# A helical minibinder against a DapH/DapD/GlmU-related protein

## The starting interface

The starting design is a 63-residue minibinder that lays two helices against a helical stretch near the N-terminus of its target, a DapH/DapD/GlmU-related protein from Flavobacteriales. All structures and effects on binding described here are predicted by computation, and none has been measured.

Target sequence: MTFIDRIKRRLSTLYWSFRGVEIGTNSAINPGVDIWNPKTASIGQNSNLGKNVSIYCGKNGSFTLGDGSHIAPFGYLLIDNNDCSIGSKVAVGPFCTFVCHSNSIKGNSKFFAENYSDGGIEIGNNVFIGAQCTILPGAQIDDNVVIASNSVVRGILKSGFVYGGTPVKMIKPISE

Starting binder: SKEKYKKELKEFKKELKAGFERQEEKIKNANKSPKQKAPELRLLKEMRKAAEAILKEFEEELE

Here is the predicted structure of the unmutated complex.
Amino acid sequence: MTFIDRIKRRLSTLYWSFRGVEIGTNSAINPGVDIWNPKTASIGQNSNLGKNVSIYCGKNGSFTLGDGSHIAPFGYLLIDNNDCSIGSKVAVGPFCTFVCHSNSIKGNSKFFAENYSDGGIEIGNNVFIGAQCTILPGAQIDDNVVIASNSVVRGILKSGFVYGGTPVKMIKPISE
Amino acid sequence: SKEKYKKELKEFKKELKAGFERQEEKIKNANKSPKQKAPELRLLKEMRKAAEAILKEFEEELE
Repeated sequence: MTFIDRIKRRLSTLYWSFRGVEIGTNSAINPGVDIWNPKTASIGQNSNLGKNVSIYCGKNGSFTLGDGSHIAPFGYLLIDNNDCSIGSKVAVGPFCTFVCHSNSIKGNSKFFAENYSDGGIEIGNNVFIGAQCTILPGAQIDDNVVIASNSVVRGILKSGFVYGGTPVKMIKPISE
Repeated sequence: SKEKYKKELKEFKKELKAGFERQEEKIKNANKSPKQKAPELRLLKEMRKAAEAILKEFEEELE
């Protein structure tokens, strides 16, 4: 990272702090990040939002990132009026999409564009999410989970395992 | 070298200053009352002061 890039990172973080994002010590929000309703967002200590991460909360939604965690560049979070929480010591790979608010094939309208479903996302501590993963509405990822790159996550992922696939399946224990 | 970084910082400070001045002019020229503009101008001034303090930290790093 160049000398000027270090300055830009500090100024970007300052900007979002003034916009109302709660930002813990030694944390950064890199340039190109876009955050809707910044007062609904909180990041802990020693945590980073990568370049060009997008966080789209509604007024009644929330985004929380714990301590010692990061979202790599080009993360895309469609939260709307849901809660998306990511715990501490979490590494999220680049180009991951978190979807709390989605169009639905079920609903009162015959037009898919007019039907929606919602579900929050809850991710525990010490989680590694590989690049280009999609996390679907209502996903719950327990502590100590690894998700292989290019996976689609739905449902509840139990602690202590590596998951992968579309949709994810348990592959093996982490200790092996 | 430190001399290269000092030159880059000087150029960046000029660009940043110009950016704050453009934003200030944009607020002053908006179709709003002075009462509506005042809090926006105060926030911009506070942001500029904080940004300049950050730049001073980097200047001191270069000595």

The target presents a hydrophobic stripe running from F3 and I4, through I7, L11 and L14, to F18, with R6 and R10 along one edge. On the binder's first helix, Y5 rests against target F3, E8 against I4 and L16 against L11, while F12 spans I4, I7, K8 and L11.

The second helix follows the whole stripe. Binder L43, E46, M47 and A50 gather around target F18, I54 and L55 cover the middle, and F58 and L62 reach F3. Binder E57 and E61 form salt bridges with target R10 and R6, respectively. Each mutant below is made from, and compared with, the working design, meaning the best design up to that point.

## The two ends of the hydrophobic stripe

The first mutant, M47H, is predicted to boost binding and becomes the working design. The methionine, on the second helix, touches only target F18, whereas the histidine also reaches L14 and Y15. Its flat ring may suit this aromatic corner because it can lie against neighbouring rings while keeping polar edges open to water.

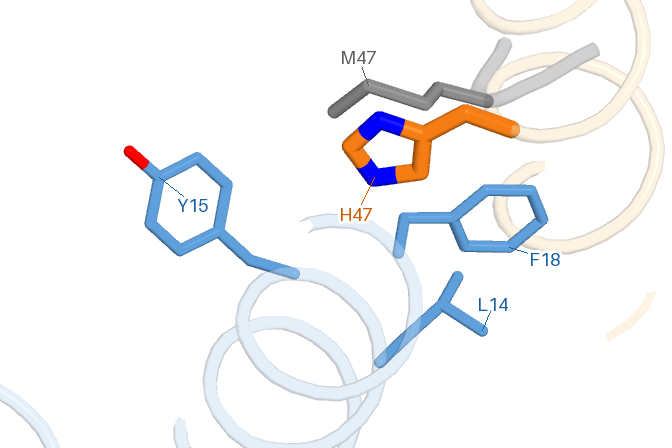
The M47H swap beside target L14, Y15 and F18, with the old side chain in gray, the new one in orange and target residues in blue. Here and below, any dashes link polar atoms that lie close in one sampled model; some don't hold up in repeat predictions, and the text doesn't count them.

Together, E8Q and L16V on the first helix are predicted to be advantageous, and both are carried forward. Glutamine keeps the contact with target I4 that glutamate made, while the shorter valine only grazes L11. Removing a charge beside a hydrophobic residue could help, but neither swap is tested alone, and no new contact accounts for the gain.

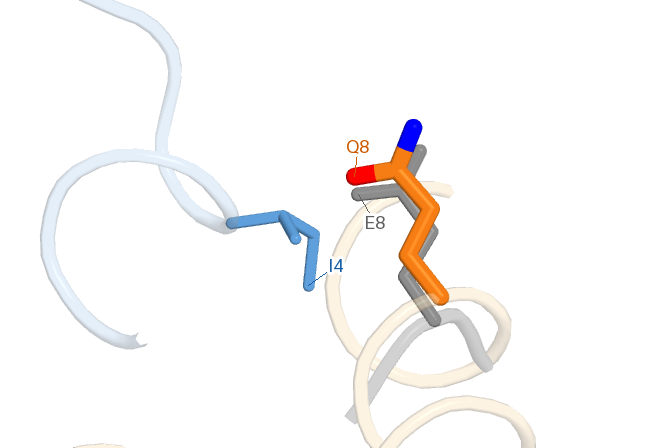
The E8Q swap beside target I4.

L43H is predicted to be tolerated, with no clear change, so the working design keeps its leucine. Both side chains lie against target F18, and the histidine adds a hydrogen bond to that residue's backbone. Such a bond need not bring a net gain, since its partners must give up bonds to water.

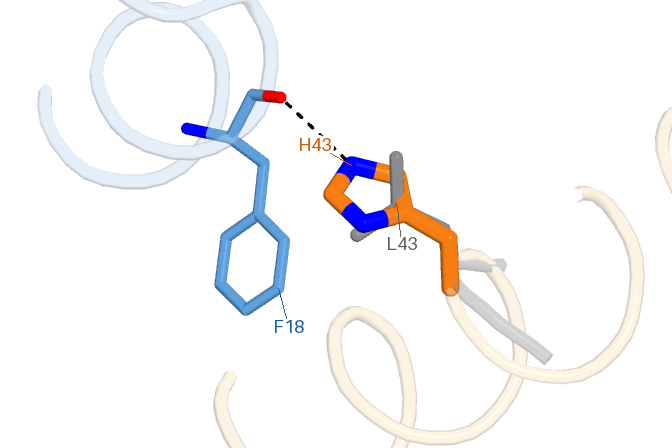
The L43H swap beside target F18.

Combining L43A, A50S and I54T is predicted to be severely damaging. Binder positions 43 and 50 lose their hold on target F18, and position 50 also loses L14. Where isoleucine covered R10, L11 and L14, threonine meets only L11, and the binder settles in another orientation. Making this face smaller and more polar probably leaves too little to match the hydrophobic stripe, although the share of each swap is unknown.

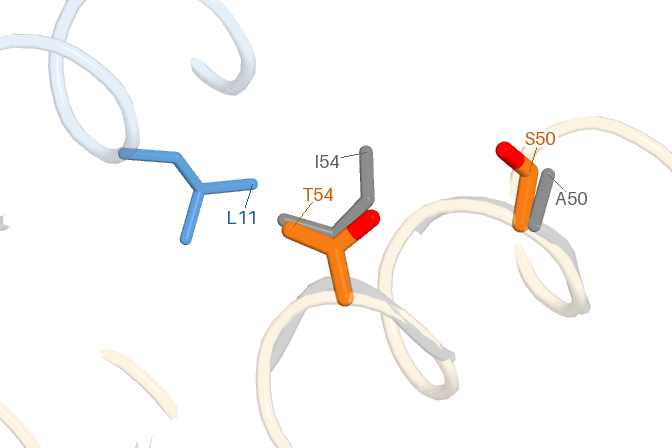
The I54T and A50S swaps with target L11, the old binder being laid onto the new pose.

## The first helix and the rim around F18

A large drop in binding is predicted for L9G. The leucine makes only glancing contact with target F3, I4 and I7, and the glycine just brushes I4. The effect also spreads along the helix, as binder F12 loses its contact with I4. Glycine favors helices poorly and leaves a gap where a side chain stood, so L9 may matter mainly for holding the binder in shape.

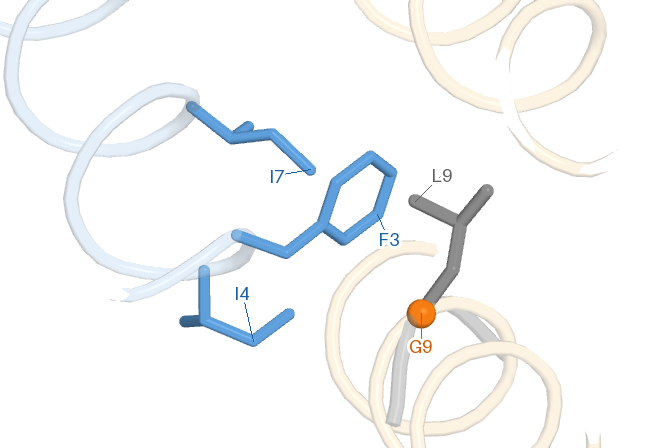
The L9G swap near target F3, I4 and I7.

E25A leaves predicted binding essentially unchanged and is not adopted. Neither glutamate nor alanine at this first-helix position makes lasting contact with the target, which fits the lack of effect.

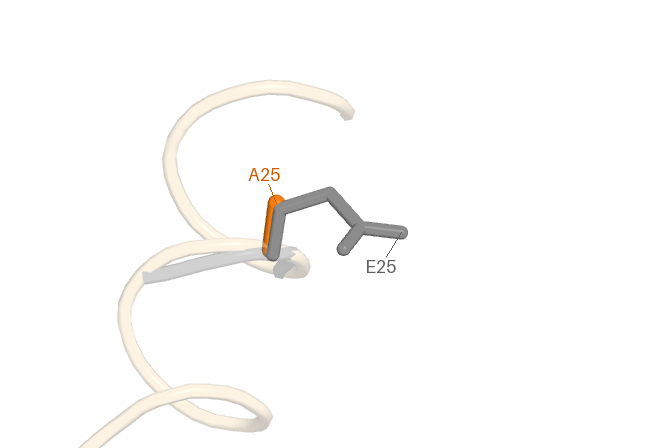
The E25A swap, with no target residue close enough to be drawn.

The H47F mutant is predicted to diminish binding. Phenylalanine meets the same target residues as histidine, namely L14, Y15 and F18, so the contacts alone do not explain the loss. Since histidine also fares better than methionine, this position may prefer a compact, partly polar ring to a hydrophobic side chain.

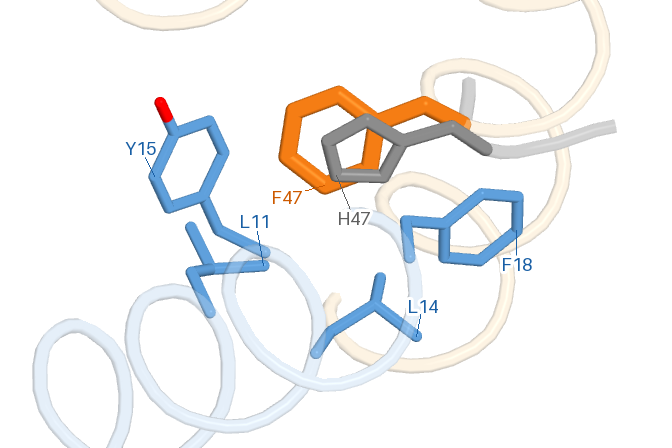
The H47F swap among target L11, L14, Y15 and F18.

E46L is predicted to be highly damaging. The glutamate lies against target F18, and leucine might seem a natural partner for that ring, yet the mutant cannot be placed reliably on the target. There are therefore no new contacts to interpret. One possibility is that this rim position needs a side chain whose carbon stem touches the ring while its charged tip stays in water.

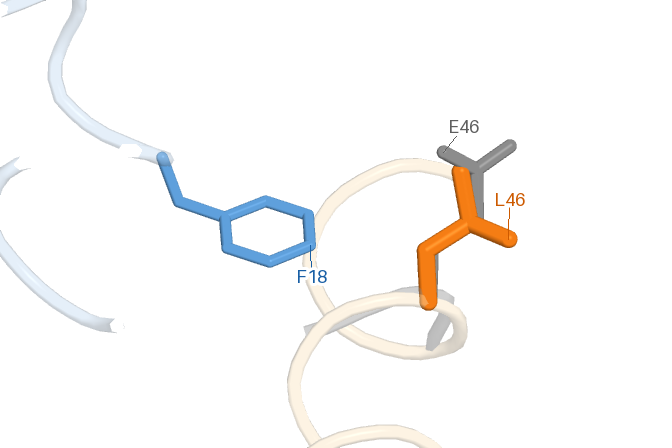
The E46L swap near target F18, with the mutant laid onto the earlier design's pose.

With F12V, R22K and H47F together, the predicted effect is damaging. Valine at binder position 12 keeps target I4 but gives up I7, K8 and L11. Position 22 stays clear of the interface as either arginine or lysine, and F47 again meets L14, Y15 and F18. Because H47F is unfavorable by itself, this mutant does not show that shrinking F12 carries a cost.

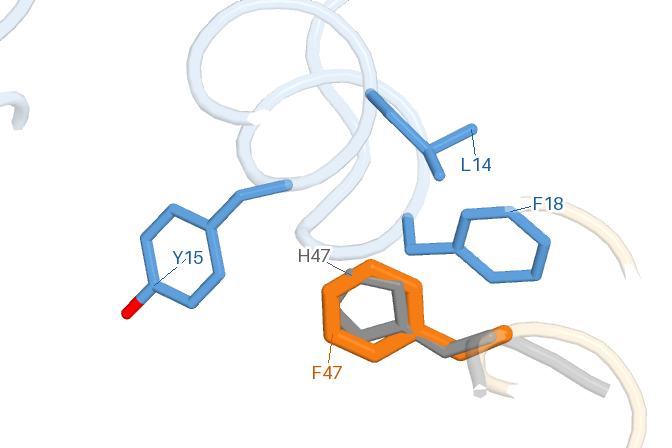
The H47F swap beside target L14, Y15 and F18.

The combination of Y5N, F12A and L43H is predicted to boost binding, and all three swaps enter the working design. Asparagine retains the tyrosine's contact with target F3, and H43 again touches F18 and hydrogen-bonds to its backbone. Alanine gives up the broad contact of F12 and only skims I4 and I7.

As L43H alone is neutral, the gain presumably involves the first-helix swaps, either by themselves or together with it. Smaller side chains there might let the binder sit more comfortably, though the contacts do not establish this. The large ring at position 12 is evidently dispensable in this setting.

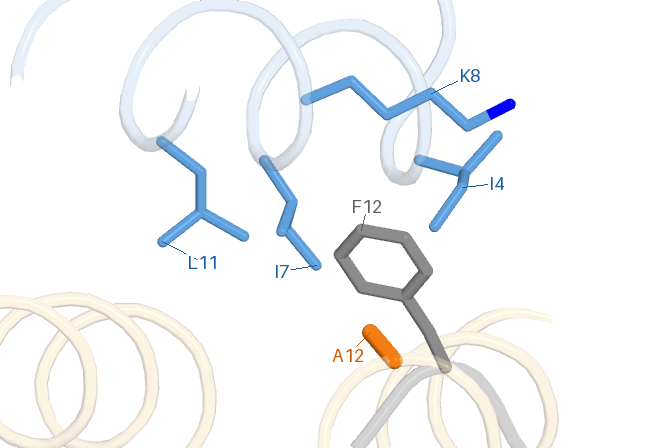
The F12A swap facing target I4, I7, K8 and L11.

## The length of the second helix and its neighbours

N5W, E46V and H47Q are jointly predicted to diminish binding sharply. In the working design, N5 touches target F3, E46 touches F18, and H47 spans L14, Y15 and F18. The mutant has no trustworthy modelled arrangement, so the fate of those contacts is unknown. Losing the glutamate recalls E46L, but the added bulk at position 5 or the missing ring at 47 could also be responsible.

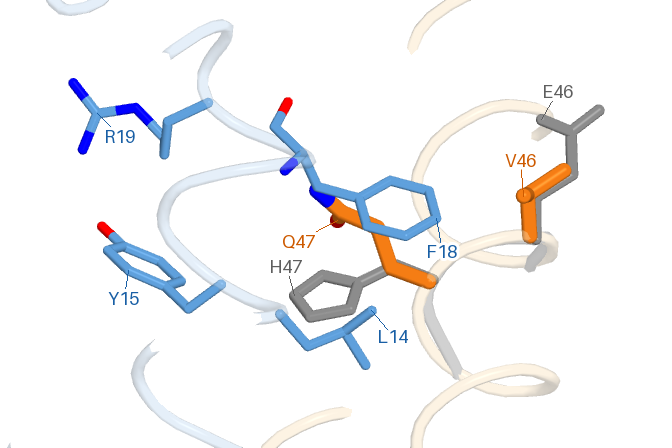
The H47Q and E46V swaps near target L14, Y15, F18 and R19, with the mutant laid onto the earlier design's pose.

For A12W, E46V and F58E, the prediction is again severely damaging. Tryptophan reaches target I4, K8 and L11, valine still touches F18, and binder L9 now rests against F3. At position 58, phenylalanine lay across F3, R6, I7 and R10. Glutamate keeps I7 and forms salt bridges with both arginines, but it loses F3, and binder E61 loses its own bridge to R6. The new charge pairs may be a poor trade for aromatic packing, although the other swaps prevent a firm assignment.

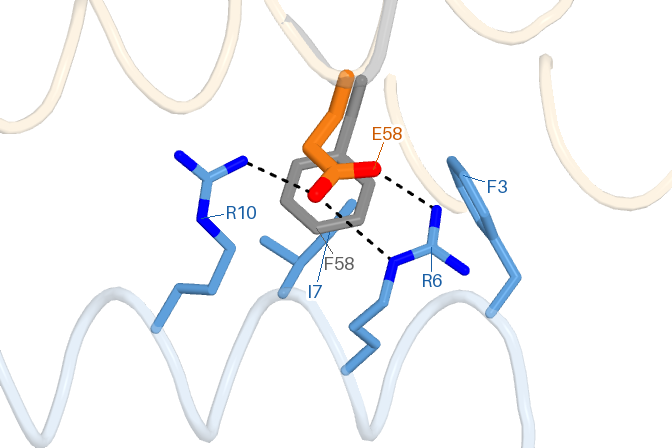
The F58E swap among target F3, R6, I7 and R10.

A51M alone is predicted to be strongly damaging. The alanine is only just in reach of target L11 and L14, whereas methionine presses against both and extends to Y15. More contact is thus no guarantee of a better design. The likely explanation is that the helices approach closely here, and a long side chain disturbs the fit of its neighbours.

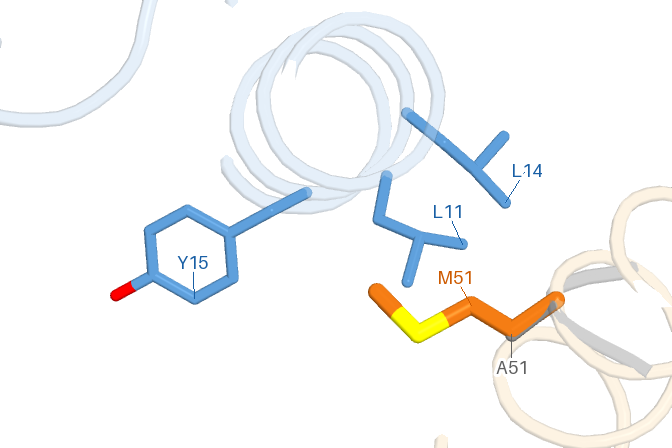
The A51M swap facing target L11, L14 and Y15.

Introducing H47M, I54W and E61D is predicted to diminish binding greatly. No dependable complex emerges, so only the former contacts are known: H47 with the corner around target F18, I54 with R10, L11 and L14, and E61 with R6. H47M reverses an earlier gain, tryptophan may crowd the centre of the interface, and aspartate has less reach for a salt bridge. Any of these could contribute.

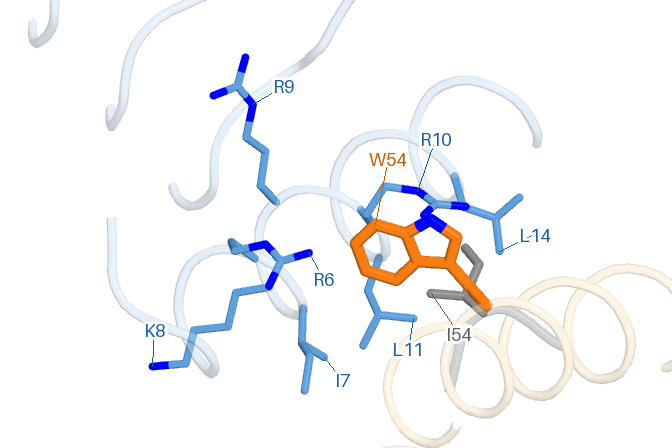
The I54W swap near target R6, I7, K8, R9, R10, L11 and L14, with the mutant laid onto the earlier design's pose.

## The patch around F3 and the arginines

The pair Q8Y and E61G is predicted to be very damaging. The binder shifts to a different placement, in which Y8 is far from the glutamine's partner, target I4. It lies against S17 instead and hydrogen-bonds to the backbone of I23. Glycine at position 61 loses the salt bridge to R6 and may also loosen the helix end. The tyrosine's new contacts apparently do not make up for the original arrangement.

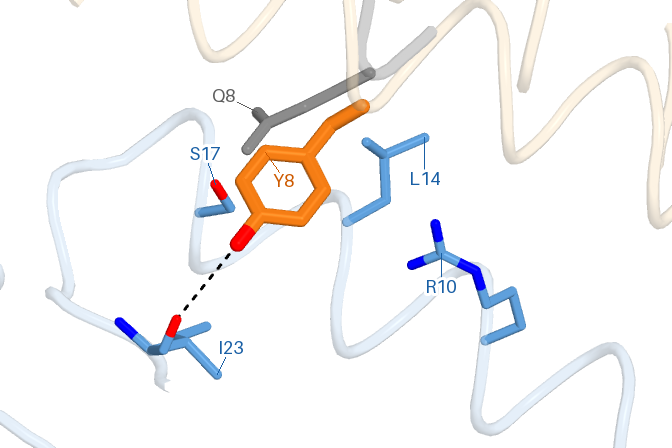
The Q8Y swap with target R10, L14, S17 and I23, the old binder being laid onto the new pose.

Predicted binding falls steeply with V16Q and F58T. Glutamine makes fuller contact with target L11 than valine does, but brings a polar group to a hydrophobic surface. Threonine keeps F3 and I7 while losing R6 and R10. A phenyl ring can cover both the hydrophobic residues and the arginines' long stems, which a short side chain probably cannot, though either swap may be at fault.

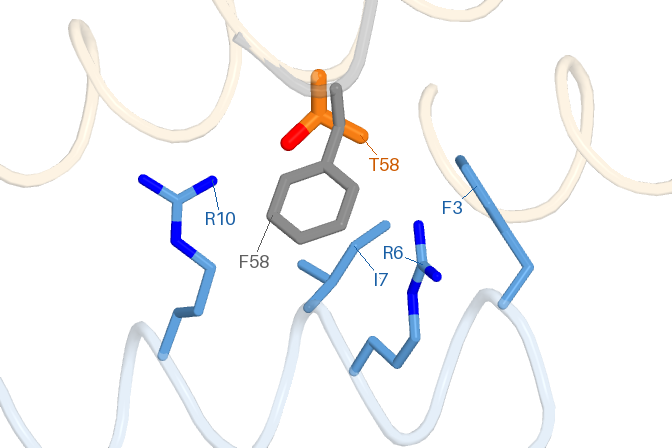
The F58T swap beside target F3, R6, I7 and R10.

H43F, F58W and E61A together are predicted to be heavily damaging. The binder lies quite differently: position 43 moves from target F18 to I4, and position 58 leaves the F3 patch for L11, L14 and Y15, suggesting a roughly reversed helix. Both the hydrogen bond from H43 and the salt bridge from E61 disappear. These polar contacts may help set the binder's direction along a stripe that offers hydrophobic surface at either end.

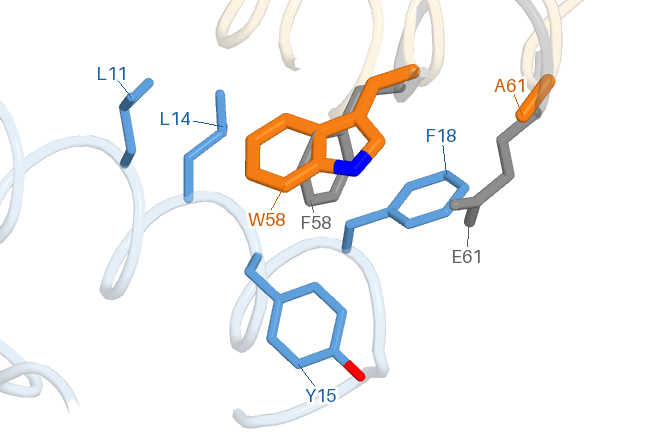
The F58W and E61A swaps with target L11, L14, Y15 and F18, the old binder being laid onto the new pose.

## What the target wants from a binder

The best design overall carries Y5N, E8Q, F12A, L16V, L43H and M47H. It is predicted to bind far better than the starting design, and its interface is modelled with confidence.

Final binder: SKEKNKKQLKEAKKEVKAGFERQEEKIKNANKSPKQKAPELRHLKEHRKAAEAILKEFEEELE

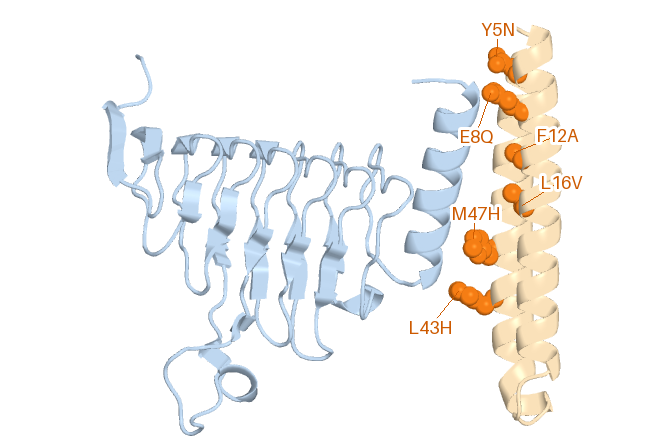
The whole final complex, with the target in pale blue, the binder in pale orange and the side chains that differ from the start as orange spheres.

The predictions favor an interface carried mainly by the binder's second helix. Around target F18, they prefer histidine at 47 to methionine or phenylalanine, and glutamate at 46 to leucine, while position 43 accepts leucine or histidine. Over target L11 and L14, they favor a small residue at 51, with A50 and the medium-sized hydrophobic I54 beside it. At the other end, F58 covers target F3, I7 and the arginine stems, L62 adds to the contact with F3, and E57 and E61 pair with R10 and R6. Support for positions 50, 54, 58 and 61 comes from combined swaps, and 57 and 62 are never varied.

On the first helix, the predictions favor a light touch, with the polar N5 and Q8 against target F3 and I4, the smaller A12 and V16 behind them, and L9 retained. They argue against glycine at 9, bulk at 51, a hydrophobic replacement for E46, and combinations that strip hydrophobic surface from the middle of the second helix or remove F58 or the salt bridge to target R6.